Engineer: The target is a helix-turn-helix DNA binding domain protein from unclassified Caudoviricetes, possibly a single domain of it: MPAGSVEDKADWEDRNWNVLVAENAELKAENRRLREQLDDPIYSIFEVAKVLEDGGYHNPHENTWDTIEFWALLHPDWWDSSLMNEEGRRHARLTRNGIMFTELGIEAAKAQYLDE

The starting minibinder is: SSSKTIIEKFIKLLELREMIEKRLKELKEEKEENGGDDDADELIAILENLLSRLQRIIQRLYKKLFN

Here is the predicted structure of the unmutated complex.
């Protein structure tokens, strides 16, 4: 069994974080299901990352969910002095669990990162 | 180049952090002066979470730029 290395520590930290966020995502998925009866669904950065990866997106230097969060926080059209503006709110929502995305937000992410 | 792009991203994230910090200060001062409500408390919680995530991202970019 290989002993600890820099890669082993980084992998352990990523897996622990991913486990916690995956558990949180399960609760959000139930909340999203209930909201589909009332409102439009919203999706986590991990759900959007899966959509991109299923579409063929891969960057070996950065986790896809970090890329999505980064892109959203840096989006030139979604933010102004009032924080998230009306255009941003068409694509995303700020929640207690971080930024989440509407279906329009997913389509924008696909347009940005899949074959253009 | 990619380092120019990383520097531009870093600067924009610092600007967003400043905006969030300013909005949090305003919300907390309003809460102290007028009492809070559930909507204001929710927004404070949302912005505090966003600030925490943003700070981690900024720290990672800083390491890439200067280490």
């Amino acid at each position: 069994m290989p002993a600890g290395s820099v890669e082993d520590k980084a992998d352990w930290e990523d897996r622990n974080w991913n486990v916690l966020v995956a558990e949180n995502a399960e609760l959000k998925a139930e909340n999203r299901r209930l909201r589909e009866q009332l409102d439009d669904p919203i999706y986590s950065i991990f759900e959007v990352a899966k959509v991109l990866e299923d579409g063929g997106y891969h960057n070996p230097h950065e986790n896809t969910w970090d890329t999505i969060e980064f892109w959203a926080l840096l989006h030139p059209d979604w933010w102004d002095s009032s924080l998230m503006n009306e255009e941003g709110r068409r694509h995303a929502r700020l929640t207690r669990n971080g930024i989440m995305f509407t279906e329009l937000g997913i389509e924008a992410a696909k347009a940005q990162y899949l074959d253009e | 180049s990619s380092s120019k792009t990383i520097i531009e991203k870093f600067i924009k994230l610092l600007e967003l952090r400043e905006m969030i910090e300013k909005r949090l200060k305003e919300l907390k001062e309003e809460k102290e002066e007028n009492g809070g409500d559930d909507d204001a408390d929710e927004l404070i919680a949302i912005l505090e979470n966003l600030l925490s995530r943003l700070q981690r991202i900024i720290q990672r970019l800083y390491k890439k730029l200067f280490n």

Where do they meet?

Analyst: Two binder helices cover a hydrophobic patch that includes target F70, L73, L74, W79, L83 and L94. Around it, binder E42, R53 and R60 form salt bridges with target R96, E69 and D66, respectively. All structures and binding effects here are model predictions, not experimental findings.

Engineer: The first variant combines I20V and I46F. Binder I20 grazes target L83, while I46 rests on target L94, T95 and R96. What happens?

Analyst: It comes out far behind in the prediction, with no reliable pose. The aromatic ring may crowd that loop, but the two substitutions cannot be separated. The starting design remains the reference, the best so far.

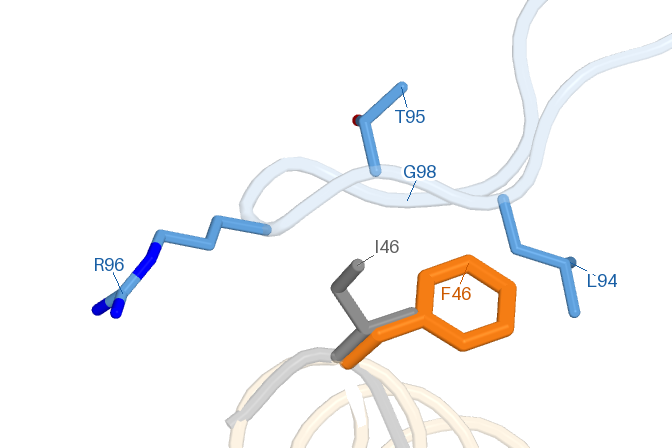
I46F overlaid on the earlier pose near target L94, T95, R96 and G98, with the old side chain gray, the new one orange and target residues blue. In every panel, a dashed line is a polar contact in that particular model; the text follows the consensus of the predictions, so the two can differ.

Engineer: What about K9D, where the lysine lies against target L74?

Analyst: It is a better predicted binder and becomes the reference. The aspartate still meets L74. Binder R53 gains a hydrogen bond to the target N97 backbone, while binder L13 leaves target F70. The charge reversal may suit this acidic target less obviously than it suits the lysine-rich binder helix, but the contacts establish no cause.

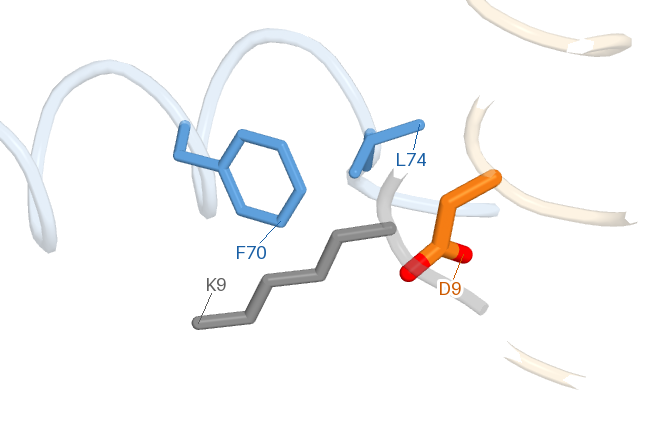
K9D beside target F70 and L74.

Engineer: Next come D39E and R53Q. Binder D39 has no steady partner, whereas R53 pairs with target E69 and contacts N97 and G98.

Analyst: The pair comes out behind in the prediction. E39 stays unengaged, and Q53 only brushes the target. Losing the arginine's charge and reach is the likely cost, though neither substitution is tried alone.

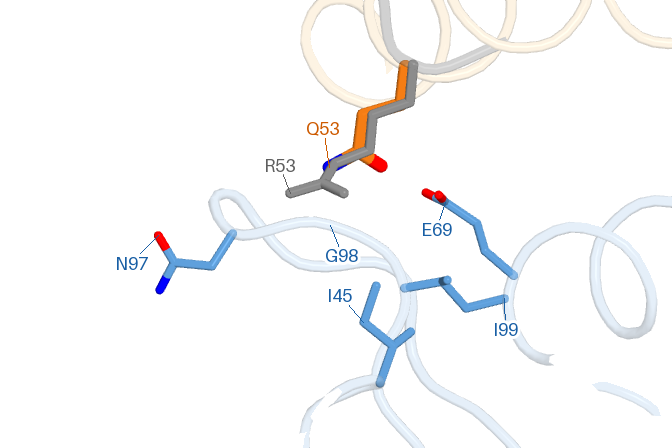
R53Q near target E69, N97, G98 and I99.

Engineer: How does K64R fare, given that the lysine only skims target E62?

Analyst: Predicted binding is about the same, so the reference stands. Arginine keeps both the positive charge and the marginal contact.

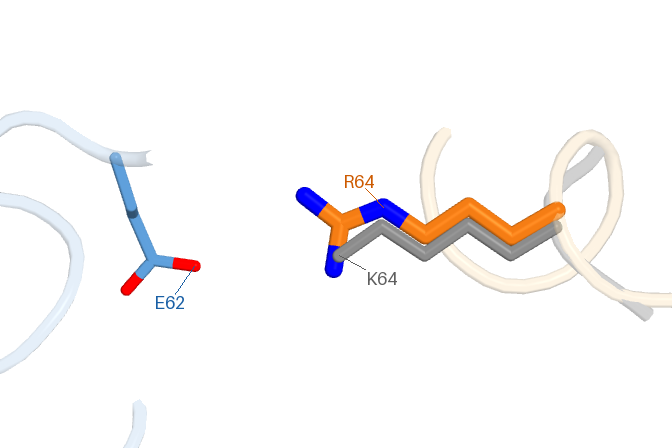
K64R beside target E62.

Engineer: And D38E with L47M? Binder D38 makes no lasting contact, and L47 leans on target L83.

Analyst: They come out level in the prediction, and neither is kept. E38 grazes target R32, and M47 still meets L83, suggesting that another hydrophobic side chain of similar size can serve there.

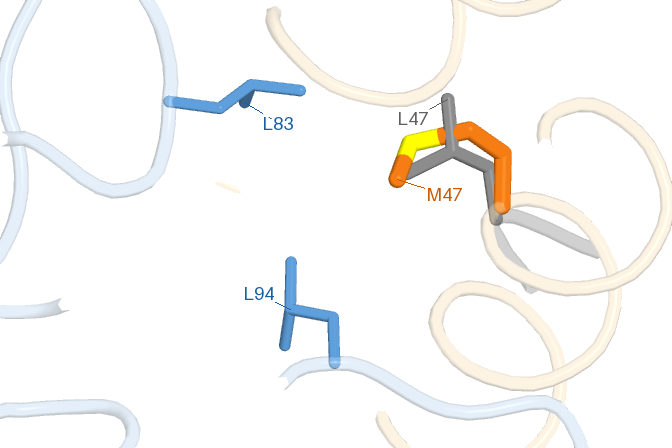
L47M near target L83 and L94.

Engineer: Consider D9W with E42D. Binder D9 touches target L74, and E42 lies along target R96 in a salt bridge.

Analyst: The prediction hardly moves, and the reference stays. W9 reaches target F70 as well as L74, while the shorter D42 keeps the salt bridge but loses the packing. Both may be harmless, or a gain may offset a loss.

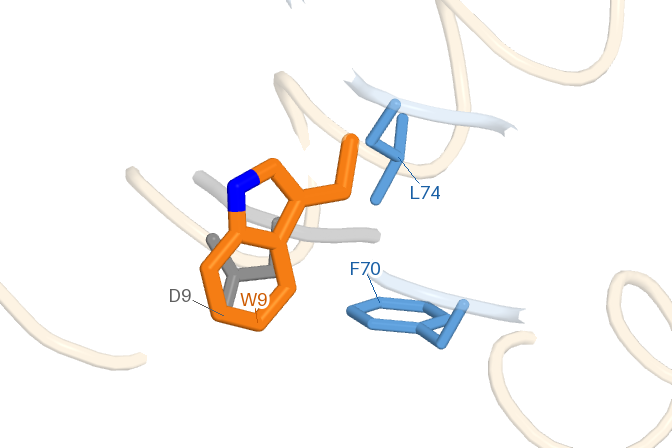
D9W beside target F70 and L74.

Engineer: What does I57V do? The isoleucine sits against target E69 and F70.

Analyst: This variant comes out ahead in the prediction and is the new reference. Valine contacts target F70 and L73, and binder L50 now reaches target W79. Removing one carbon may let the helix settle more closely onto the hydrophobic patch.

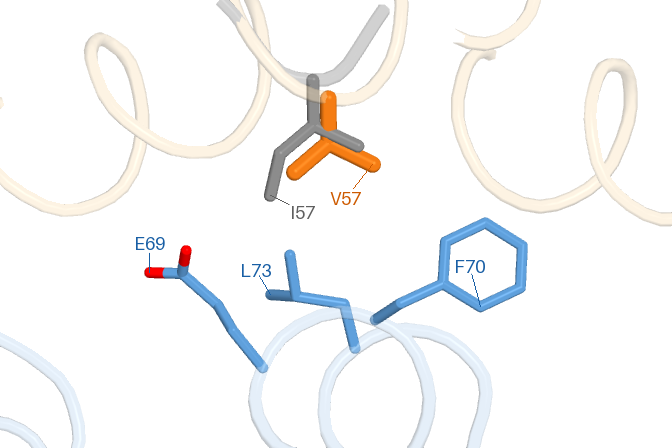
I57V among target E69, F70 and L73.

Engineer: Now M19D, replacing a methionine that rests on target D80?

Analyst: It ties with the reference in the prediction and is set aside. The aspartate only skims target D80, S81 and L83, so the methionine's packing seems dispensable.

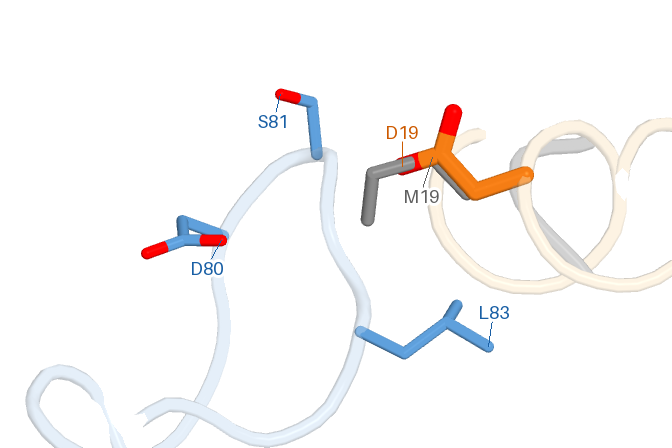
M19D near target D80, S81 and L83.

Engineer: Suppose M19D comes with N49T. Binder M19 again starts on target D80, and N49 hydrogen bonds to the backbone of target R96 and G98.

Analyst: Together they give a better predicted binder, and both enter the reference. D19 meets target S81. T49 keeps the R96 backbone bond and adds packing on that residue, although the G98 bond goes and binder R53 releases target N97 and G98. Since M19D alone is neutral, threonine probably brings the gain, perhaps with the aspartate's help, by offering both a hydroxyl and a methyl to the loop.

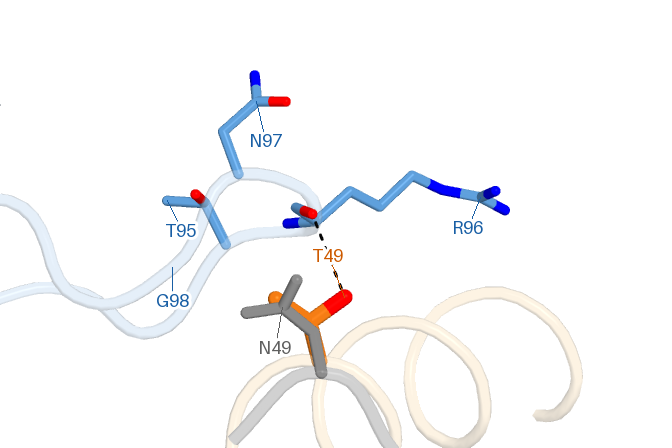
N49T beside target T95, R96, N97 and G98.

Engineer: What follows from R56Y, where the arginine scarcely reaches target D66?

Analyst: Predicted binding holds about steady, so it is not adopted. Tyrosine hydrogen bonds to D66, binder R60 pairs with target E62, and binder I20 meets target L83. Giving up a positive charge near acidic residues may cancel those additions.

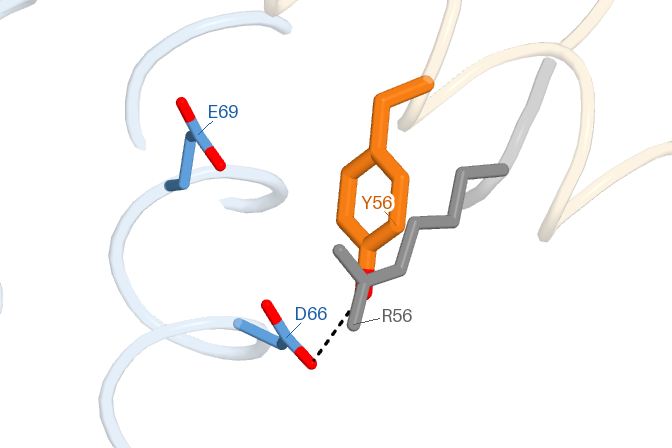
R56Y near target D66 and E69.

Engineer: And I46A, at the isoleucine resting on target L94, T95 and R96?

Analyst: It comes out even in the prediction, leaving the reference in place. Alanine retains L94 and T95 but not R96. Apparently this position needs little bulk.

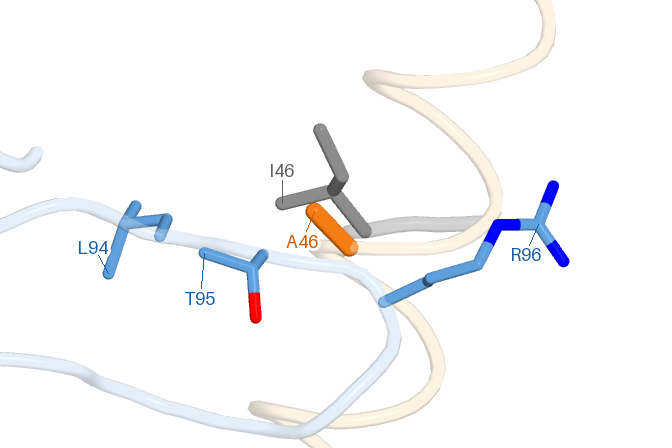
I46A beside target L94, T95 and R96.

Engineer: Does Q55N matter? The glutamine has no steady target partner.

Analyst: The prediction is essentially unchanged, as is the reference. Asparagine finds no partner either, as expected for a position outside the interface.

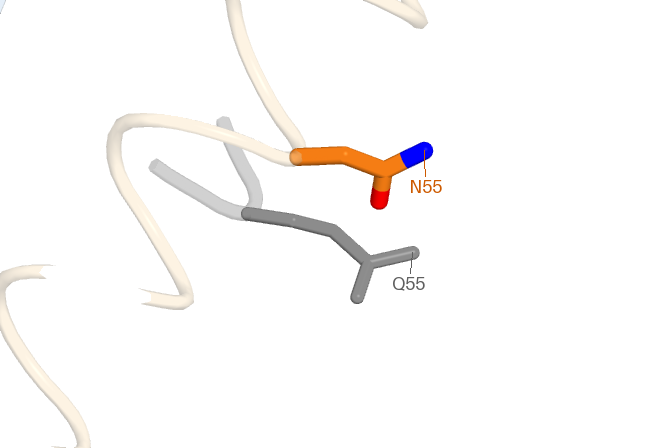
Q55N, with no target residue close enough to draw.

Engineer: How about L50V, where the leucine spans target W79 and L94?

Analyst: It is a comparable predicted binder and is not carried forward. Valine keeps L94 and loses W79, while binder I20 picks up target L83. A shorter hydrophobic side chain seems sufficient.

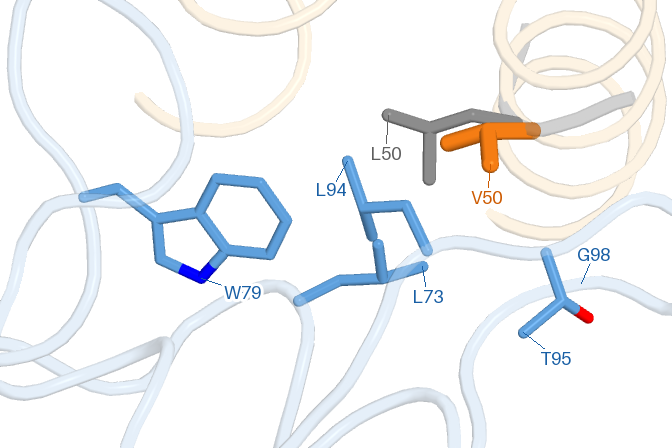
L50V among target L73, W79, L94, T95 and G98.

Engineer: Take L54I. That leucine makes only glancing contact with target L73.

Analyst: It is a much poorer predicted binder. Isoleucine does press against L73, but binder L13 loses its own contact there. Branching close to the backbone may disturb how the two binder helices fit together, though that small exchange hardly explains so large a drop.

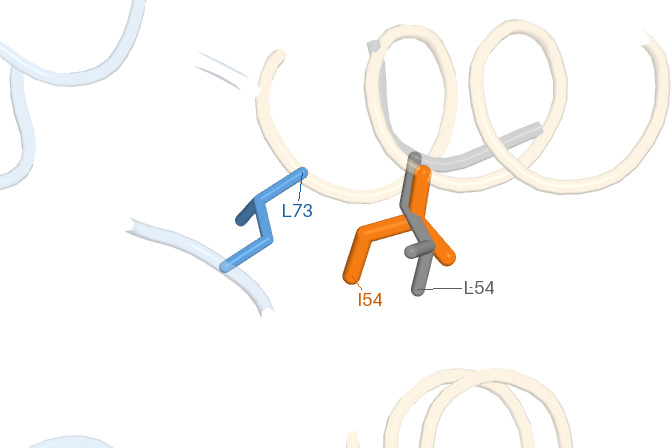
L54I beside target L73.

Engineer: What of I46W with R60Y? Binder I46 covers target L94, T95 and R96, and R60 lies against target D66 in a salt bridge.

Analyst: The variant comes out far behind in the prediction and has no dependable pose. Tryptophan may be too large, echoing the variant with I46F, but tyrosine also removes the charge that pairs with D66. Either could be responsible.

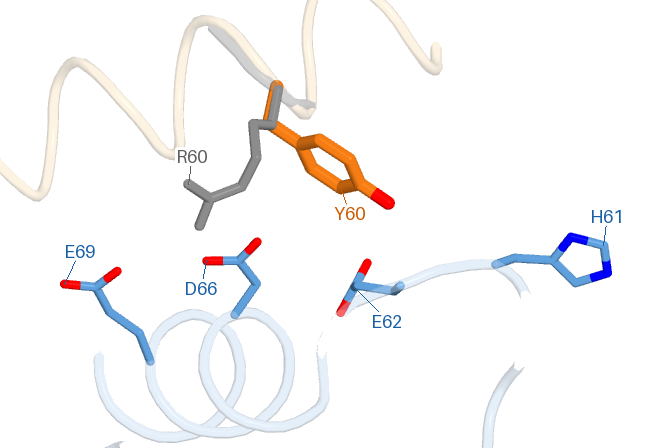
R60Y overlaid on the earlier pose near target H61, E62, D66 and E69.

Engineer: And I20T alone, where the isoleucine just brushes target L83?

Analyst: The result is a poorer predicted binder. Threonine grazes target S82 instead. Binder L16, D19 and L54 gain contacts, but binder L13 leaves target L73 and binder L47 leaves target L83. A smaller, polar residue may weaken the hydrophobic packing that positions the helices.

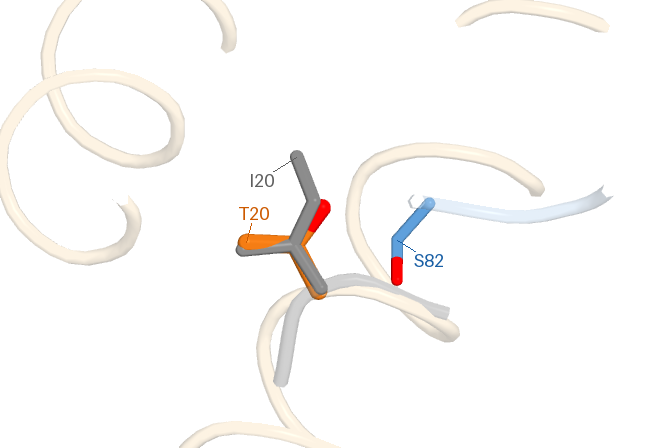
I20T near target S82, with the old binder overlaid on the new pose.

Engineer: Next is D9L with E42T. Binder D9 now contacts target F70 and L74, and E42 holds its salt bridge with target R96.

Analyst: In the prediction, this pair comes out far behind. L9 lies on target H61, and T42 barely reaches target T95. Binder K12 loses target L74, and binder R23 and L47 lose target L83, suggesting a shifted pose. The variant with W9 and D42 keeps both the salt bridge and its standing, so the missing acid at 42 is a plausible cause, though it is not isolated.

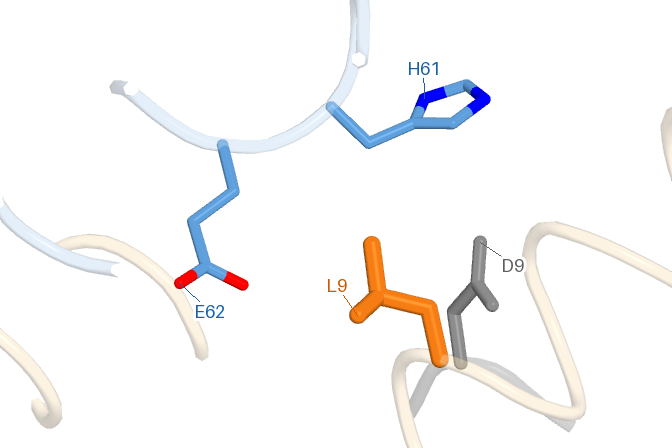
D9L near target H61 and E62, with the old binder overlaid on the new pose.

Engineer: What happens with L50G, again at the leucine touching target W79 and L94?

Analyst: It is a far poorer predicted binder, with no trustworthy pose. Unlike valine, glycine leaves no side chain to cover L94, and its flexibility probably weakens the helix too.

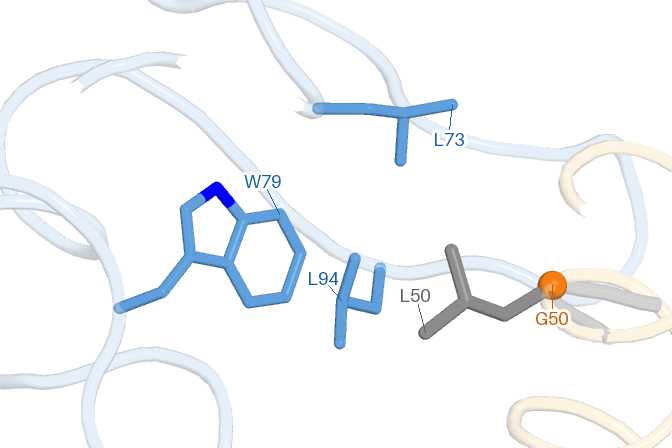
L50G overlaid on the earlier pose near target L73, W79 and L94.

Engineer: And T49P? The threonine rests on target R96 and hydrogen bonds to its backbone.

Analyst: Proline comes out behind in the prediction. It only skims R96, while binder L50 loses target W79 and binder R53 stops packing against target E69. It cannot donate a hydrogen bond and likely distorts the helix.

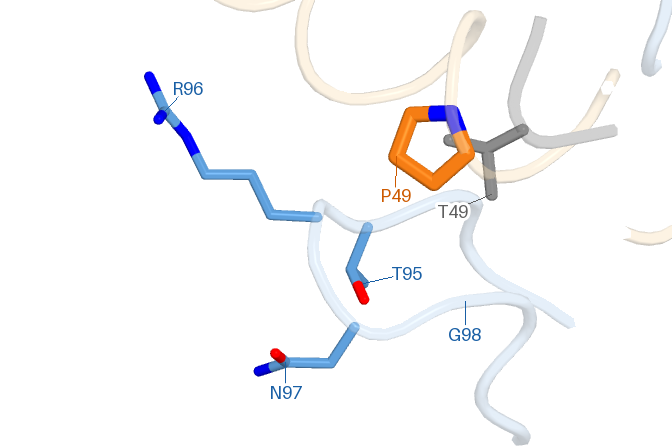
T49P beside target T95, R96, N97 and G98.

Engineer: Which design is best overall?

Analyst: The reference carrying K9D, M19D, N49T and I57V is a far better predicted binder than the start, with a confidently modelled interface. Its sequence is: SSSKTIIEDFIKLLELREDIEKRLKELKEEKEENGGDDDADELIAILETLLSRLQRVIQRLYKKLFN

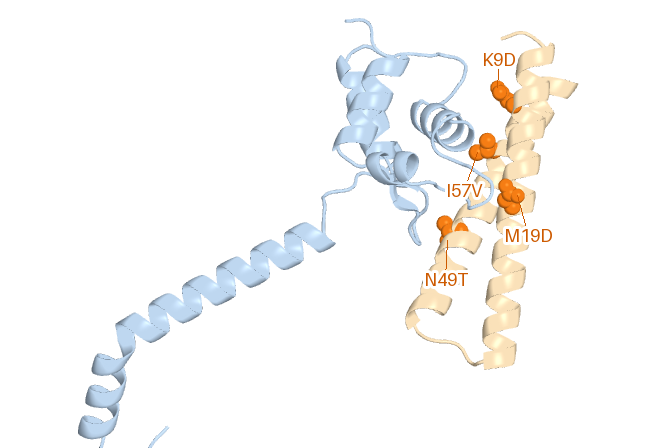
The final complex, with the target pale blue, the binder pale orange and side chains that differ from the start as orange spheres.

Engineer: So what does this target want from a binder?

Analyst: The predictions favor a hydrophobic center of modest side chains. Binder L13, L16, L47, L50, V57 and L61 cover target F70, L73, L74, W79, L83 and L94. Valine is preferred to isoleucine at 57 and tolerated at 50. Binder I20 and L54 are best retained despite their slight contacts.

At the target loop around R96, the predictions favor an acid at binder 42, a small or medium aliphatic residue at 46 and threonine at 49. Along the acidic edge, binder R53, R60 and K64 supply positive partners for target E69, D66 and E62, respectively. Aspartate is preferred to lysine at binder 9 and accepted at 19.

They disfavor glycine at binder 50, proline at 49, isoleucine at 54 and threonine at 20. Aromatics at 46 and loss of charge at 42, 53 or 60 also look risky, although that evidence comes only from paired substitutions.